Side-chain substitutions in an antibody Fv directed at a Rhizobiaceae DUF4440 domain-containing protein

The site posed a problem of mixed chemistry. Its helices presented acidic and amide side chains among small and aliphatic ones, beside loops containing proline, so a binder had to cover nonpolar surface without stranding polar groups. All structures and outcomes described here were computed, and none was tested experimentally.

Target sequence: MAEDFWKFEQSLWVEGTPAYEKLLHPNCIMVFPAPAGIMGAEAVLNGIDGAPRWLSVKLDEQSSLEANGETVILAYRAEGRRQGSPAYWAFCSSTYVRHAGEWRIIQHQQTPIA

Starting Fv: VH: DVQLQESGPSLVKPSQTLSLTCSVTGDSSSSYLWSWIRKFPGNRLEYMGFVFRTGLSSYNPSLKSRISITRDTSKNQYYLDLNSVTTEDTATYYCANTRRDYWGQGTLVTVSA VL: DIVLTQSPATLSVTPGNSVSLSCRASQSVSIYLHWYQQKSHESPRLLIKYISELESGIPSRFSGSGSGTDFTLSINSVETEDFGMYFCQQDMGQFRTFGGGTKLEIK

Predicted structure:
């Protein structure tokens, strides 16, 4: 792929709001573990700005699918680390679409791993 | 200290386009989207839509083909255009950054023949 | 669309008494329920976010509670500055909606 979607994905975890301003599609839908649940783009921005930042994330078991020249799906296992908390583990998916000449994330889901 | 000020006509005729400007002053560097909200007579509020600072917009489906929200970053201004208005579009129009709870003072627009 | 129904439409109260304002959603809005106050000739002001989180600078006599579809704004010992309109608002999805409002007025 011409773009490094794994760098985009990494930035959304660790860089927070600046990455979202660059990558977020205005009609994006994200699905997070309870209680956050299903969020539209504005709710995501509000939540990211108020949430503790991930100090690091490891994106393992990477799989990608180019559905066509304008849609890319990522699937992976995340290991996220925050200050003062145990590591967070989740299986994740993200969908990027080409919108106005740029790639934007339109979907993300996290399924926590116990 | 971010300040928002709506400006535009107070009277618009039916079938015309309602055009408003939101002027933003102060340090808005941490504000990433701007919204338009209107209050009808009888105090009902309606969220109309928003524009990202980068220029991408999302709109309330009830307004879909009639609304455009745009921006000019060099002027730090955000614009509402509402096409084909009727008397039912009479309302006080607010621009806002709801993430930061910033609101303009509101501007009453009356749609009347 | 998620419809928010507020009741009562008008609530008359003597300062010093306590009140509760109701907001019911047509479907669950999870935690994405917020409360705004609007006094005459003023813009809306955020009071409570995420059901029960008091916004900075809001007096502790305001509180929020509820879950899922049924939510309550409580004002303990109403003060004269509290009179005005109160709106609940949800932003679970892309499109936020507001309740019809409750007017709090002096008895």
């Amino acid at each position: 792929m011409a773009e490094d979607f794994w760098k985009f994905e990494q930035s959304l975890w660790v860089e927070g709001t600046p990455a979202y301003e660059k990558l977020l599609h205005p009609n994006c839908i994200m699905v997070f573990p309870a209680p956050a649940g299903i969020m539209g783009a504005e709710a995501v921005l509000n939540g990211i700005d108020g949430a503790p930042r991930w100090l690091s994330v490891k994106l393992d078991e990477q799989s990608s699918l180019e559905a066509n020249g304008e849609t890319v799906i990522l699937a992976y296992r995340a290991e996220g680390r925050r200050q003062g908390s145990p590591a967070y583990w989740a299986f994740c998916s993200s969908t990027y679409v080409r919108h106005a000449g740029e790639w934007r994330i339109i979907q993300h889901q996290q399924t926590p791993i116990a | 200290d971010v300040q928002l000020q709506e400006s535009g006509p107070s009277l618009v005729k039916p079938s015309q386009t309602l055009s408003l400007t939101c002027s933003v002053t102060g340090d808005s560097s941490s504000s990433y989207l701007w919204s338009w909200i209107r209050k009808f007579p009888g105090n009902r509020l309606e969220y109309m839509g928003f524009v990202f600072r980068t220029g991408l917009s999302s709109y309330n489906p009830s307004l879909k083909s009639r609304i455009s929200i745009t921006r000019d970053t060099s002027k730090n201004q955000y614009y509402l255009d509402l096409n084909s208005v009727t008397t039912e579009d009479t309302a006080t129009y607010y621009c806002a950054n709801t993430r930061r709870d910033y609101w303009g003072q509101g501007t009453l627009v009356t749609v009347s023949a | 669309d998620i419809v928010l129904t507020q009741s009562p439409a008008t609530l008359s109260v003597t300062p010093g008494n306590s009140v509760s304002l109701s907001c019911r959603a047509s479907q669950s809005v999870s935690i994405y329920l917020h409360w705004y106050q609007q006094k005459s000739h003023e813009s809306p002001r955020l009071l409570i976010k995420y059901i029960s989180e008091l916004e900075s600078g809001i007096p502790s006599r305001f509180s929020g509670s509820g879950s899922g579809t049924d939510f309550t704004l409580s004002i303990n010992s109403v003060e004269t500055e509290d009179f005005g309109m109160y709106f609940c608002q949800q932003d679970m999805g892309q499109f936020r909606t507001f309740g019809g409002g409750t007017k709090l007025e002096i008895k």

Residues are numbered sequentially along each chain. In the starting model, the heavy chain lay across target Glu21, Pro26, Leu45 and Asp49, the light chain reached Pro35, Ala36 and Met39, and both met Glu42. A script chose the substitutions. Each candidate was built from, and compared with, the best design so far, termed the working design.

The first candidate carried light-chain Ile31Phe, and neither it nor the working design was predicted to be the better binder. Isoleucine had only grazed target Pro35, whereas phenylalanine rested against Pro35 and Ala36. The extra nonpolar contact apparently counted for little, and Ile31 was kept.

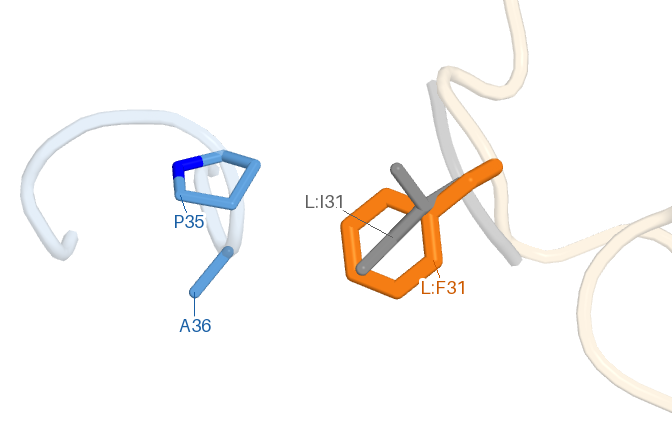
Light-chain Ile31Phe near target Pro35 and Ala36, with the old side chain gray, the new one orange and target residues blue. Dashes in these pictures mark polar contacts in a single prediction; some don't hold up in repeat predictions, and the text doesn't count them.

With light-chain Asp91Tyr, recognition of the target was predicted to improve. Aspartate had made little contact with target Ala43 and Asn46, while tyrosine packed against Ala43 and hydrogen-bonded to Asn46. An uncharged ring probably suited this position better than a carboxylate near the acidic target Glu42. The substitution entered the working design.

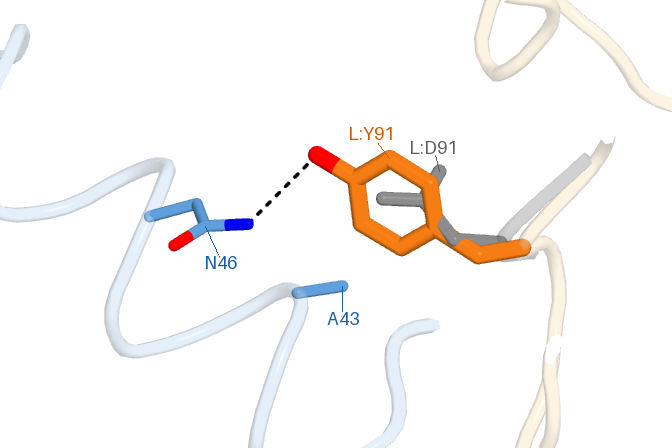
Light-chain Asp91Tyr beside target Ala43 and Asn46.

The candidate combining light-chain Tyr32Phe and Tyr91Asn was predicted to underperform the working design by a wide margin. The tyrosines had engaged target Ala36, Met39, Ala43 and Asn46, and their replacement left no reliable model of the complex. Neither substitution could be blamed individually, and both were discarded.

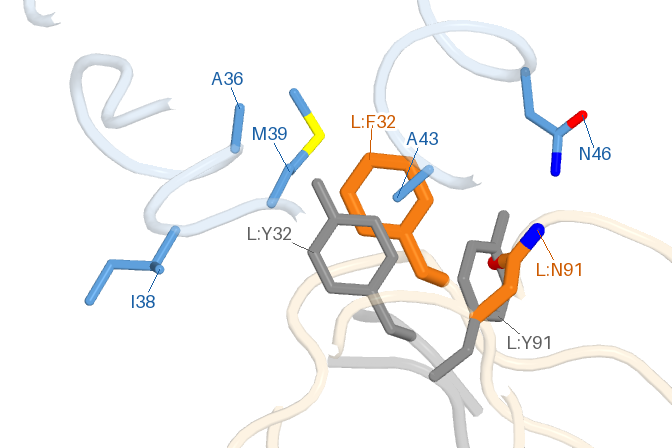
Light-chain Tyr32Phe and Tyr91Asn with target Ala36, Ile38, Met39, Ala43 and Asn46.

Between heavy-chain Ser57Lys and the working design, the latter was by far the better predicted binder. Serine had made only marginal contact with target Pro26, and the lysine variant could not be placed with confidence. So small a contact did not explain the loss, although a long, charged side chain may have disturbed CDR-H2. Ser57 was retained.

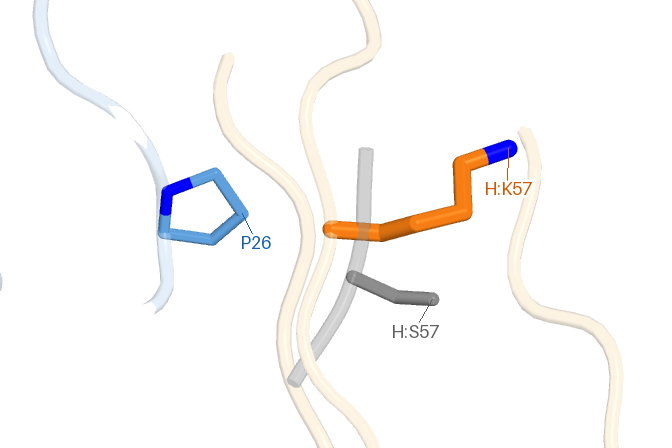
Heavy-chain Ser57Lys near target Pro26.

When heavy-chain Leu56Phe and Ser57Thr were made together, predicted recognition deteriorated sharply. Leu56 had fitted against target Pro26, His99 and Arg104, but the variant gave no dependable binding geometry. Both replacements added bulk and might have crowded the loop, though their effects were not separable. Neither was kept.

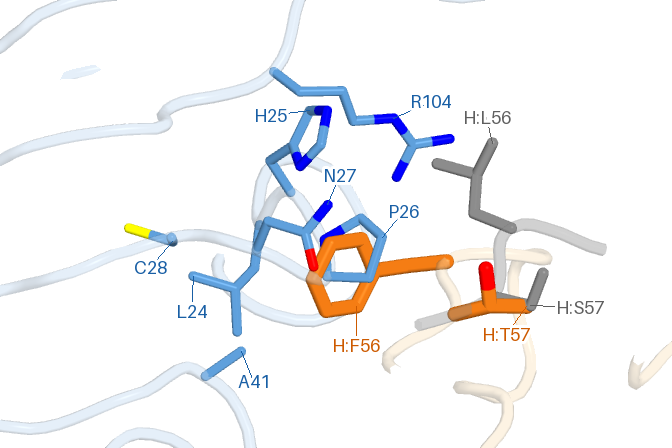
Heavy-chain Leu56Phe and Ser57Thr, overlaid on the earlier design's pose, near target Pro26, Asn27 and Arg104.

The binder with light-chain Tyr32Trp roughly matched the working design in predicted binding. Like tyrosine, tryptophan hydrogen-bonded to the backbone of target Ala36 and covered Ala36 and Met39, and it also reached Ala43. There seemed to be room for the larger ring but no reward for it, so Tyr32 stayed.

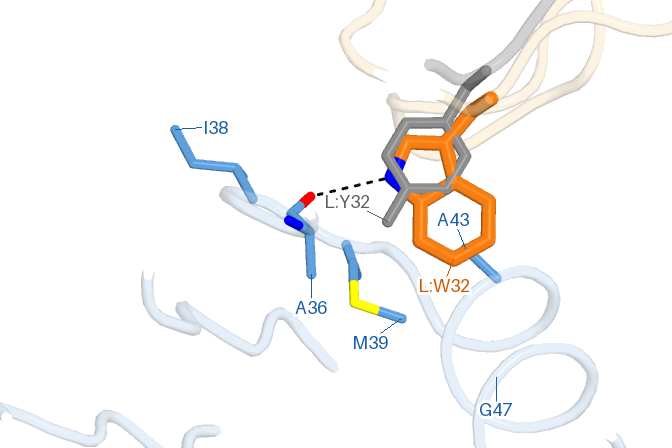
Light-chain Tyr32Trp with target Ala36, Met39 and Ala43.

Of the heavy-chain Leu33Tyr variant and the working design, the better predicted binder was the variant. Leucine had packed only against target Glu42. Tyrosine kept that contact, extended to Leu45 and hydrogen-bonded to Asn46, while heavy-chain Tyr47 and Phe50 also settled against Glu42. A longer ring with a polar tip plausibly suited this mixed helical surface, and it was carried forward.

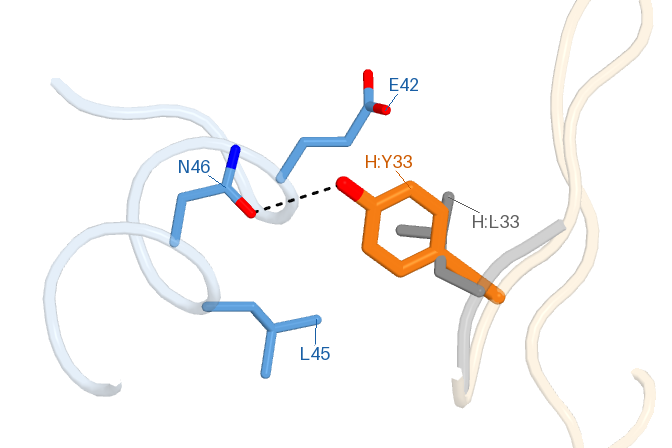
Heavy-chain Leu33Tyr against target Glu42, Leu45 and Asn46.

With light-chain Tyr32Phe alone, recognition was expected to continue essentially unaltered. Phenylalanine preserved the packing on target Ala36, Met39 and Ala43 but could not hydrogen-bond to the Ala36 backbone. The bond from heavy-chain Tyr33 to target Asn46 also disappeared. The hydroxyl thus looked dispensable, which cast suspicion on light-chain Tyr91Asn in the earlier pairing. The working design was unchanged.

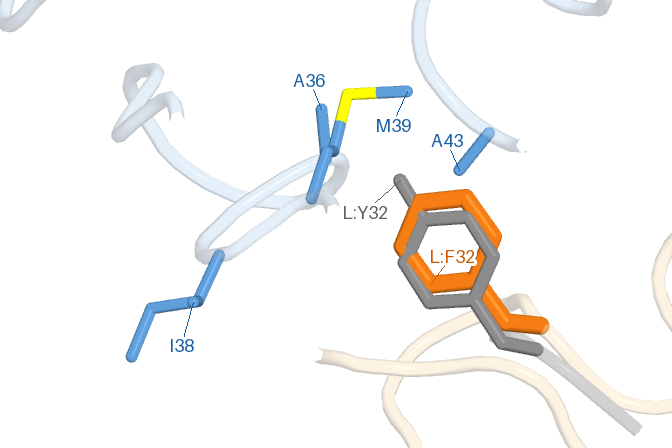
Light-chain Tyr32Phe with target Ala36, Met39 and Ala43.

The candidate bearing heavy-chain Arg99Tyr and light-chain Tyr32His was predicted to outbind the working design. Arg99 had formed salt bridges with target Glu21 and Asp49; its replacement packed against Asn46 and Asp49 and hydrogen-bonded to Asp49, as heavy-chain Tyr32 now also did. Light-chain His32 exchanged the former ring packing for hydrogen bonds to the backbone of target Ala36 and Ile38. Close-fitting neutral groups could apparently stand in for charge pairing, although neither substitution could be credited alone. Both were adopted.

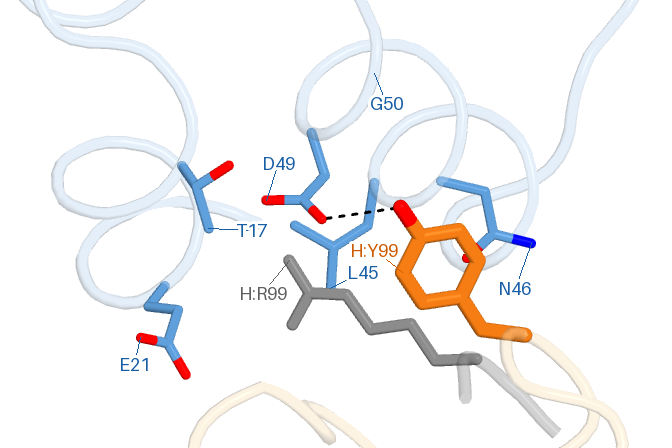
Heavy-chain Arg99Tyr among target Glu21, Asn46 and Asp49.

Compared with heavy-chain Tyr33Lys, the working design was much the stronger predicted binder. Tyrosine had covered target Glu42, Leu45 and Asn46, with a hydrogen bond to Asn46, whereas lysine yielded no credible complex. Despite the nearby glutamate, a flexible cation was presumably a poor substitute for the packing that tyrosine, and to a lesser degree leucine, had supplied. Tyr33 remained.

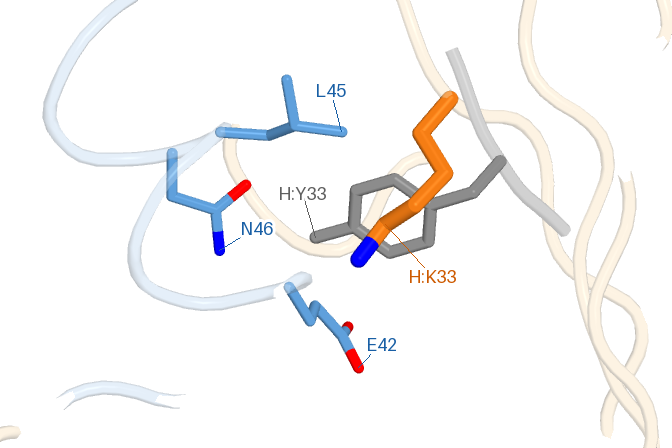
Heavy-chain Tyr33Lys facing target Glu42, Leu45 and Asn46.

On introducing heavy-chain Tyr32Gly with light-chain Tyr91Asn, predicted recognition fell steeply. Heavy-chain Tyr32 had spanned target Thr17, Glu21, Leu45 and Asp49, but glycine offered only a backbone hydrogen bond to Glu21. Light-chain Tyr91, by now packed against target Glu42 and Ala43 and hydrogen-bonded to Glu42, gave way to an asparagine that scarcely reached Ala43. Either loss of aromatic surface could have been responsible, and the pair was rejected.

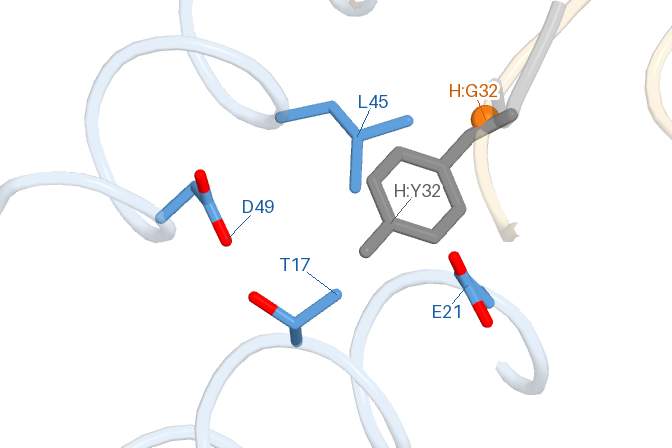
Heavy-chain Tyr32Gly with target Thr17, Glu21, Leu45 and Asp49.

The binder with light-chain Gly93Tyr fell far short of the working design in predicted binding. Glycine had made main-chain hydrogen bonds with the backbone of target Ile38 and Gly40. Tyrosine packed against Ile38 but lost those bonds, and heavy-chain Tyr32 parted from target Asp49. Having no side chain probably let the loop approach the target strand closely, and Gly93 was preserved.

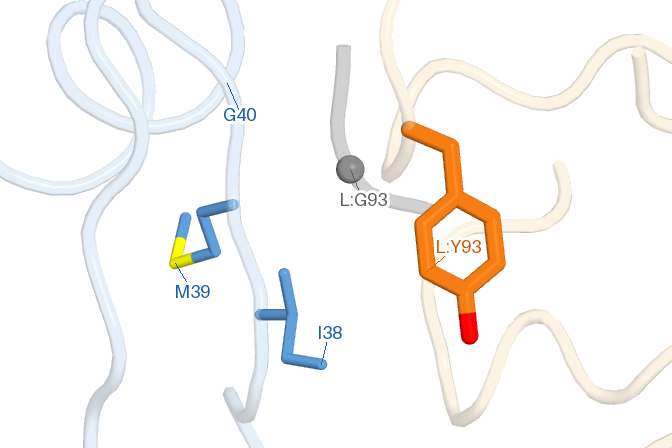
Light-chain Gly93Tyr beside target Ile38, Met39 and Gly40.

Set against heavy-chain Arg53Lys plus Ser58Tyr, the working design was the better predicted binder by a large margin. Arg53 had paired with target Glu21, and Ser58 had touched Pro26 and hydrogen-bonded to Asn27. The variant's placement was too uncertain to interpret. Shortening the cation or crowding the target loop might each have contributed, and neither change was taken up.

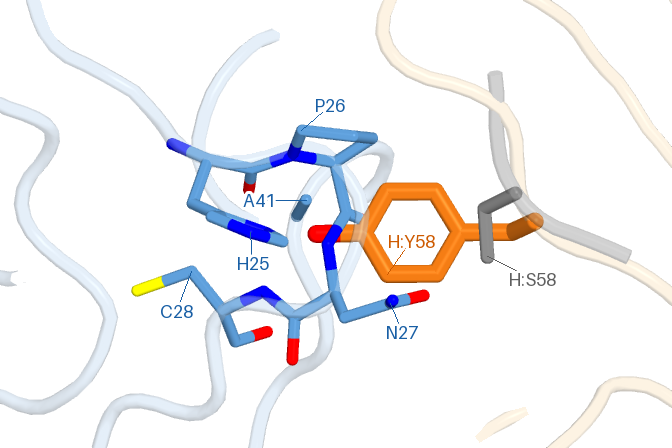
Heavy-chain Ser58Tyr, overlaid on the earlier design's pose, near target Pro26 and Asn27.

With light-chain Tyr91Arg, recognition was predicted to deteriorate greatly. Arginine formed no salt bridge with target Glu42, which tyrosine had engaged, and only brushed Ala43 and Asn46. Heavy-chain contacts with target Asn46 and Asp49 were also reduced. Like the original aspartate, this charged residue seemed less suitable than a neutral ring, and Tyr91 was kept.

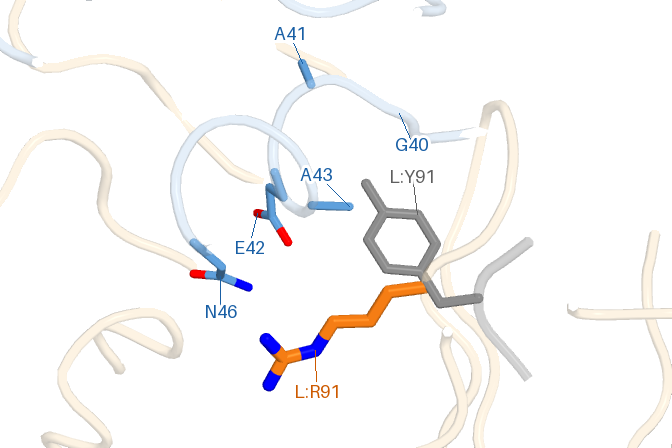
Light-chain Tyr91Arg near target Glu42, Ala43 and Asn46.

The heavy-chain Phe52Tyr candidate was predicted to underperform the working design. Phenylalanine had lain against target Leu24, Pro26 and Leu45. Tyrosine kept the latter two contacts but traded packing on Leu24 for a hydrogen bond to its backbone. That bond may not have repaid the cost of placing a hydroxyl in a nonpolar patch, and Phe52 stayed.

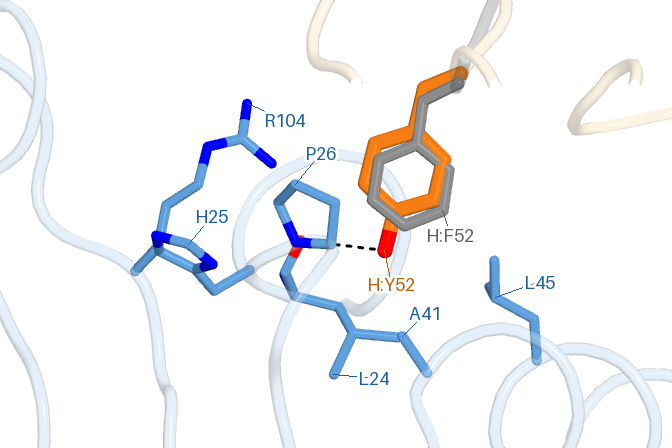
Heavy-chain Phe52Tyr with target Leu24, Pro26 and Leu45.

Of the light-chain Tyr91Phe variant and the working design, neither was clearly the better predicted binder. Phenylalanine lost the hydrogen bonds and packing with target Glu42 and made little contact with Ala43, while heavy-chain Tyr47 and Phe52 gained packing on target Glu42 and His25, respectively. The ring appeared to matter more than its hydroxyl, though its direct contacts did not show why. Tyr91 was left in place.

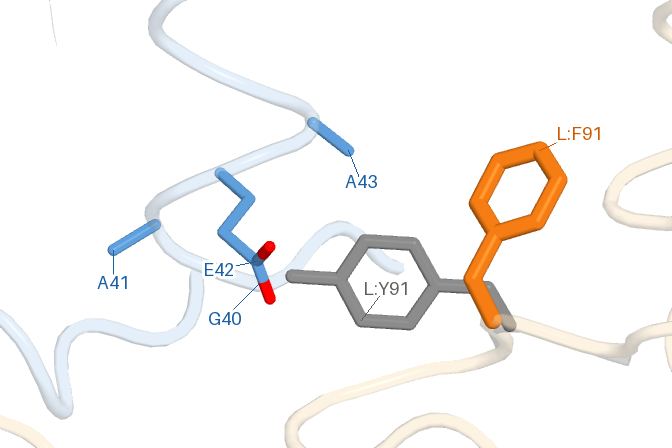
Light-chain Tyr91Phe beside target Glu42 and Ala43.

When light-chain Tyr91Asn was combined with light-chain Arg96Val, predicted recognition worsened substantially. Asparagine hydrogen-bonded to target Glu42 but lacked the ring's packing, and valine could not reproduce the arginine's salt bridge to Glu42. Light-chain Gly93 also lost its backbone bond to target Ile38. The individual costs were unresolved, and both substitutions were dropped.

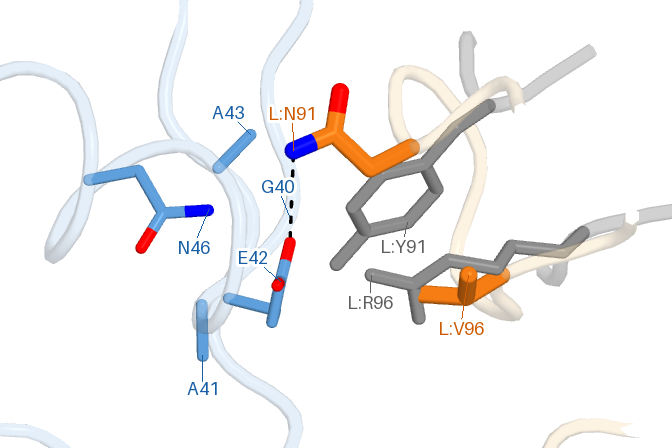
Light-chain Tyr91Asn and Arg96Val around target Glu42, Ala43 and Asn46.

The binder with heavy-chain Ser57Trp was predicted to bind far less well than the working design. As with lysine, replacing this serine at the fringe of target Pro26 left no trustworthy pose. The shared outcome of such different side chains suggested limited space or a constraint on loop shape. Ser57 was retained.

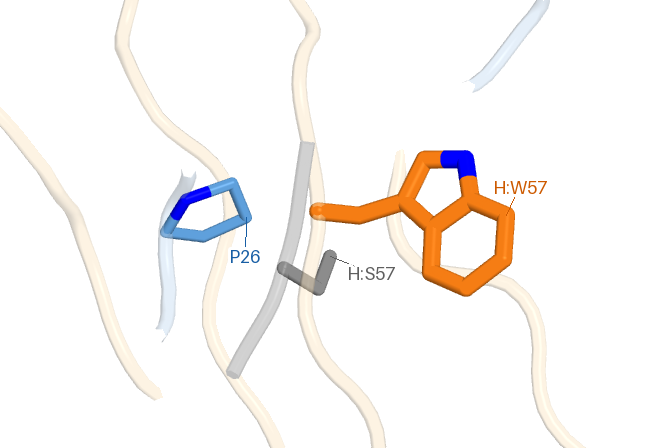
Heavy-chain Ser57Trp near target Pro26.

The best design overall carried heavy-chain Leu33Tyr and Arg99Tyr with light-chain Tyr32His and Asp91Tyr. Its interface was modelled with confidence, and it was predicted to bind far better than the starting Fv.

Final Fv: VH: DVQLQESGPSLVKPSQTLSLTCSVTGDSSSSYYWSWIRKFPGNRLEYMGFVFRTGLSSYNPSLKSRISITRDTSKNQYYLDLNSVTTEDTATYYCANTYRDYWGQGTLVTVSA VL: DIVLTQSPATLSVTPGNSVSLSCRASQSVSIHLHWYQQKSHESPRLLIKYISELESGIPSRFSGSGSGTDFTLSINSVETEDFGMYFCQQYMGQFRTFGGGTKLEIK

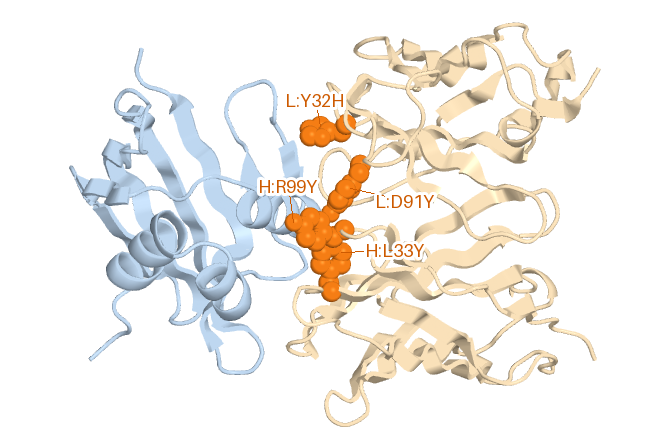
The final complex, with the target pale blue, the binder pale orange and side chains differing from the start shown as orange spheres.

Taken together, the predictions favored neutral aromatic residues along the target helix from Glu42 to Asp49: tyrosine at heavy-chain position 33 and tyrosine or phenylalanine at light-chain position 91. Heavy-chain Tyr32 and Tyr99 extended this coverage, although neither was varied alone. The favored design also kept heavy-chain Arg53 paired with target Glu21, light-chain Arg96 and heavy-chain Tyr47 engaged with target Glu42, and heavy-chain Phe50, Leu56 and Ser58 against target Pro26, again without separate tests.

The predictions further preferred phenylalanine to tyrosine at heavy-chain position 52, over target Leu24, Pro26 and Leu45, and glycine at light-chain position 93, against the target backbone. Light-chain position 31 accepted a larger side chain, and light-chain position 32 accepted several aromatic rings. The changes disfavored were large side chains at heavy-chain position 57 or light-chain position 93, combinations placing asparagine at light-chain position 91, and cations replacing the rings at heavy-chain position 33 or light-chain position 91, however inviting the acidic surface appeared.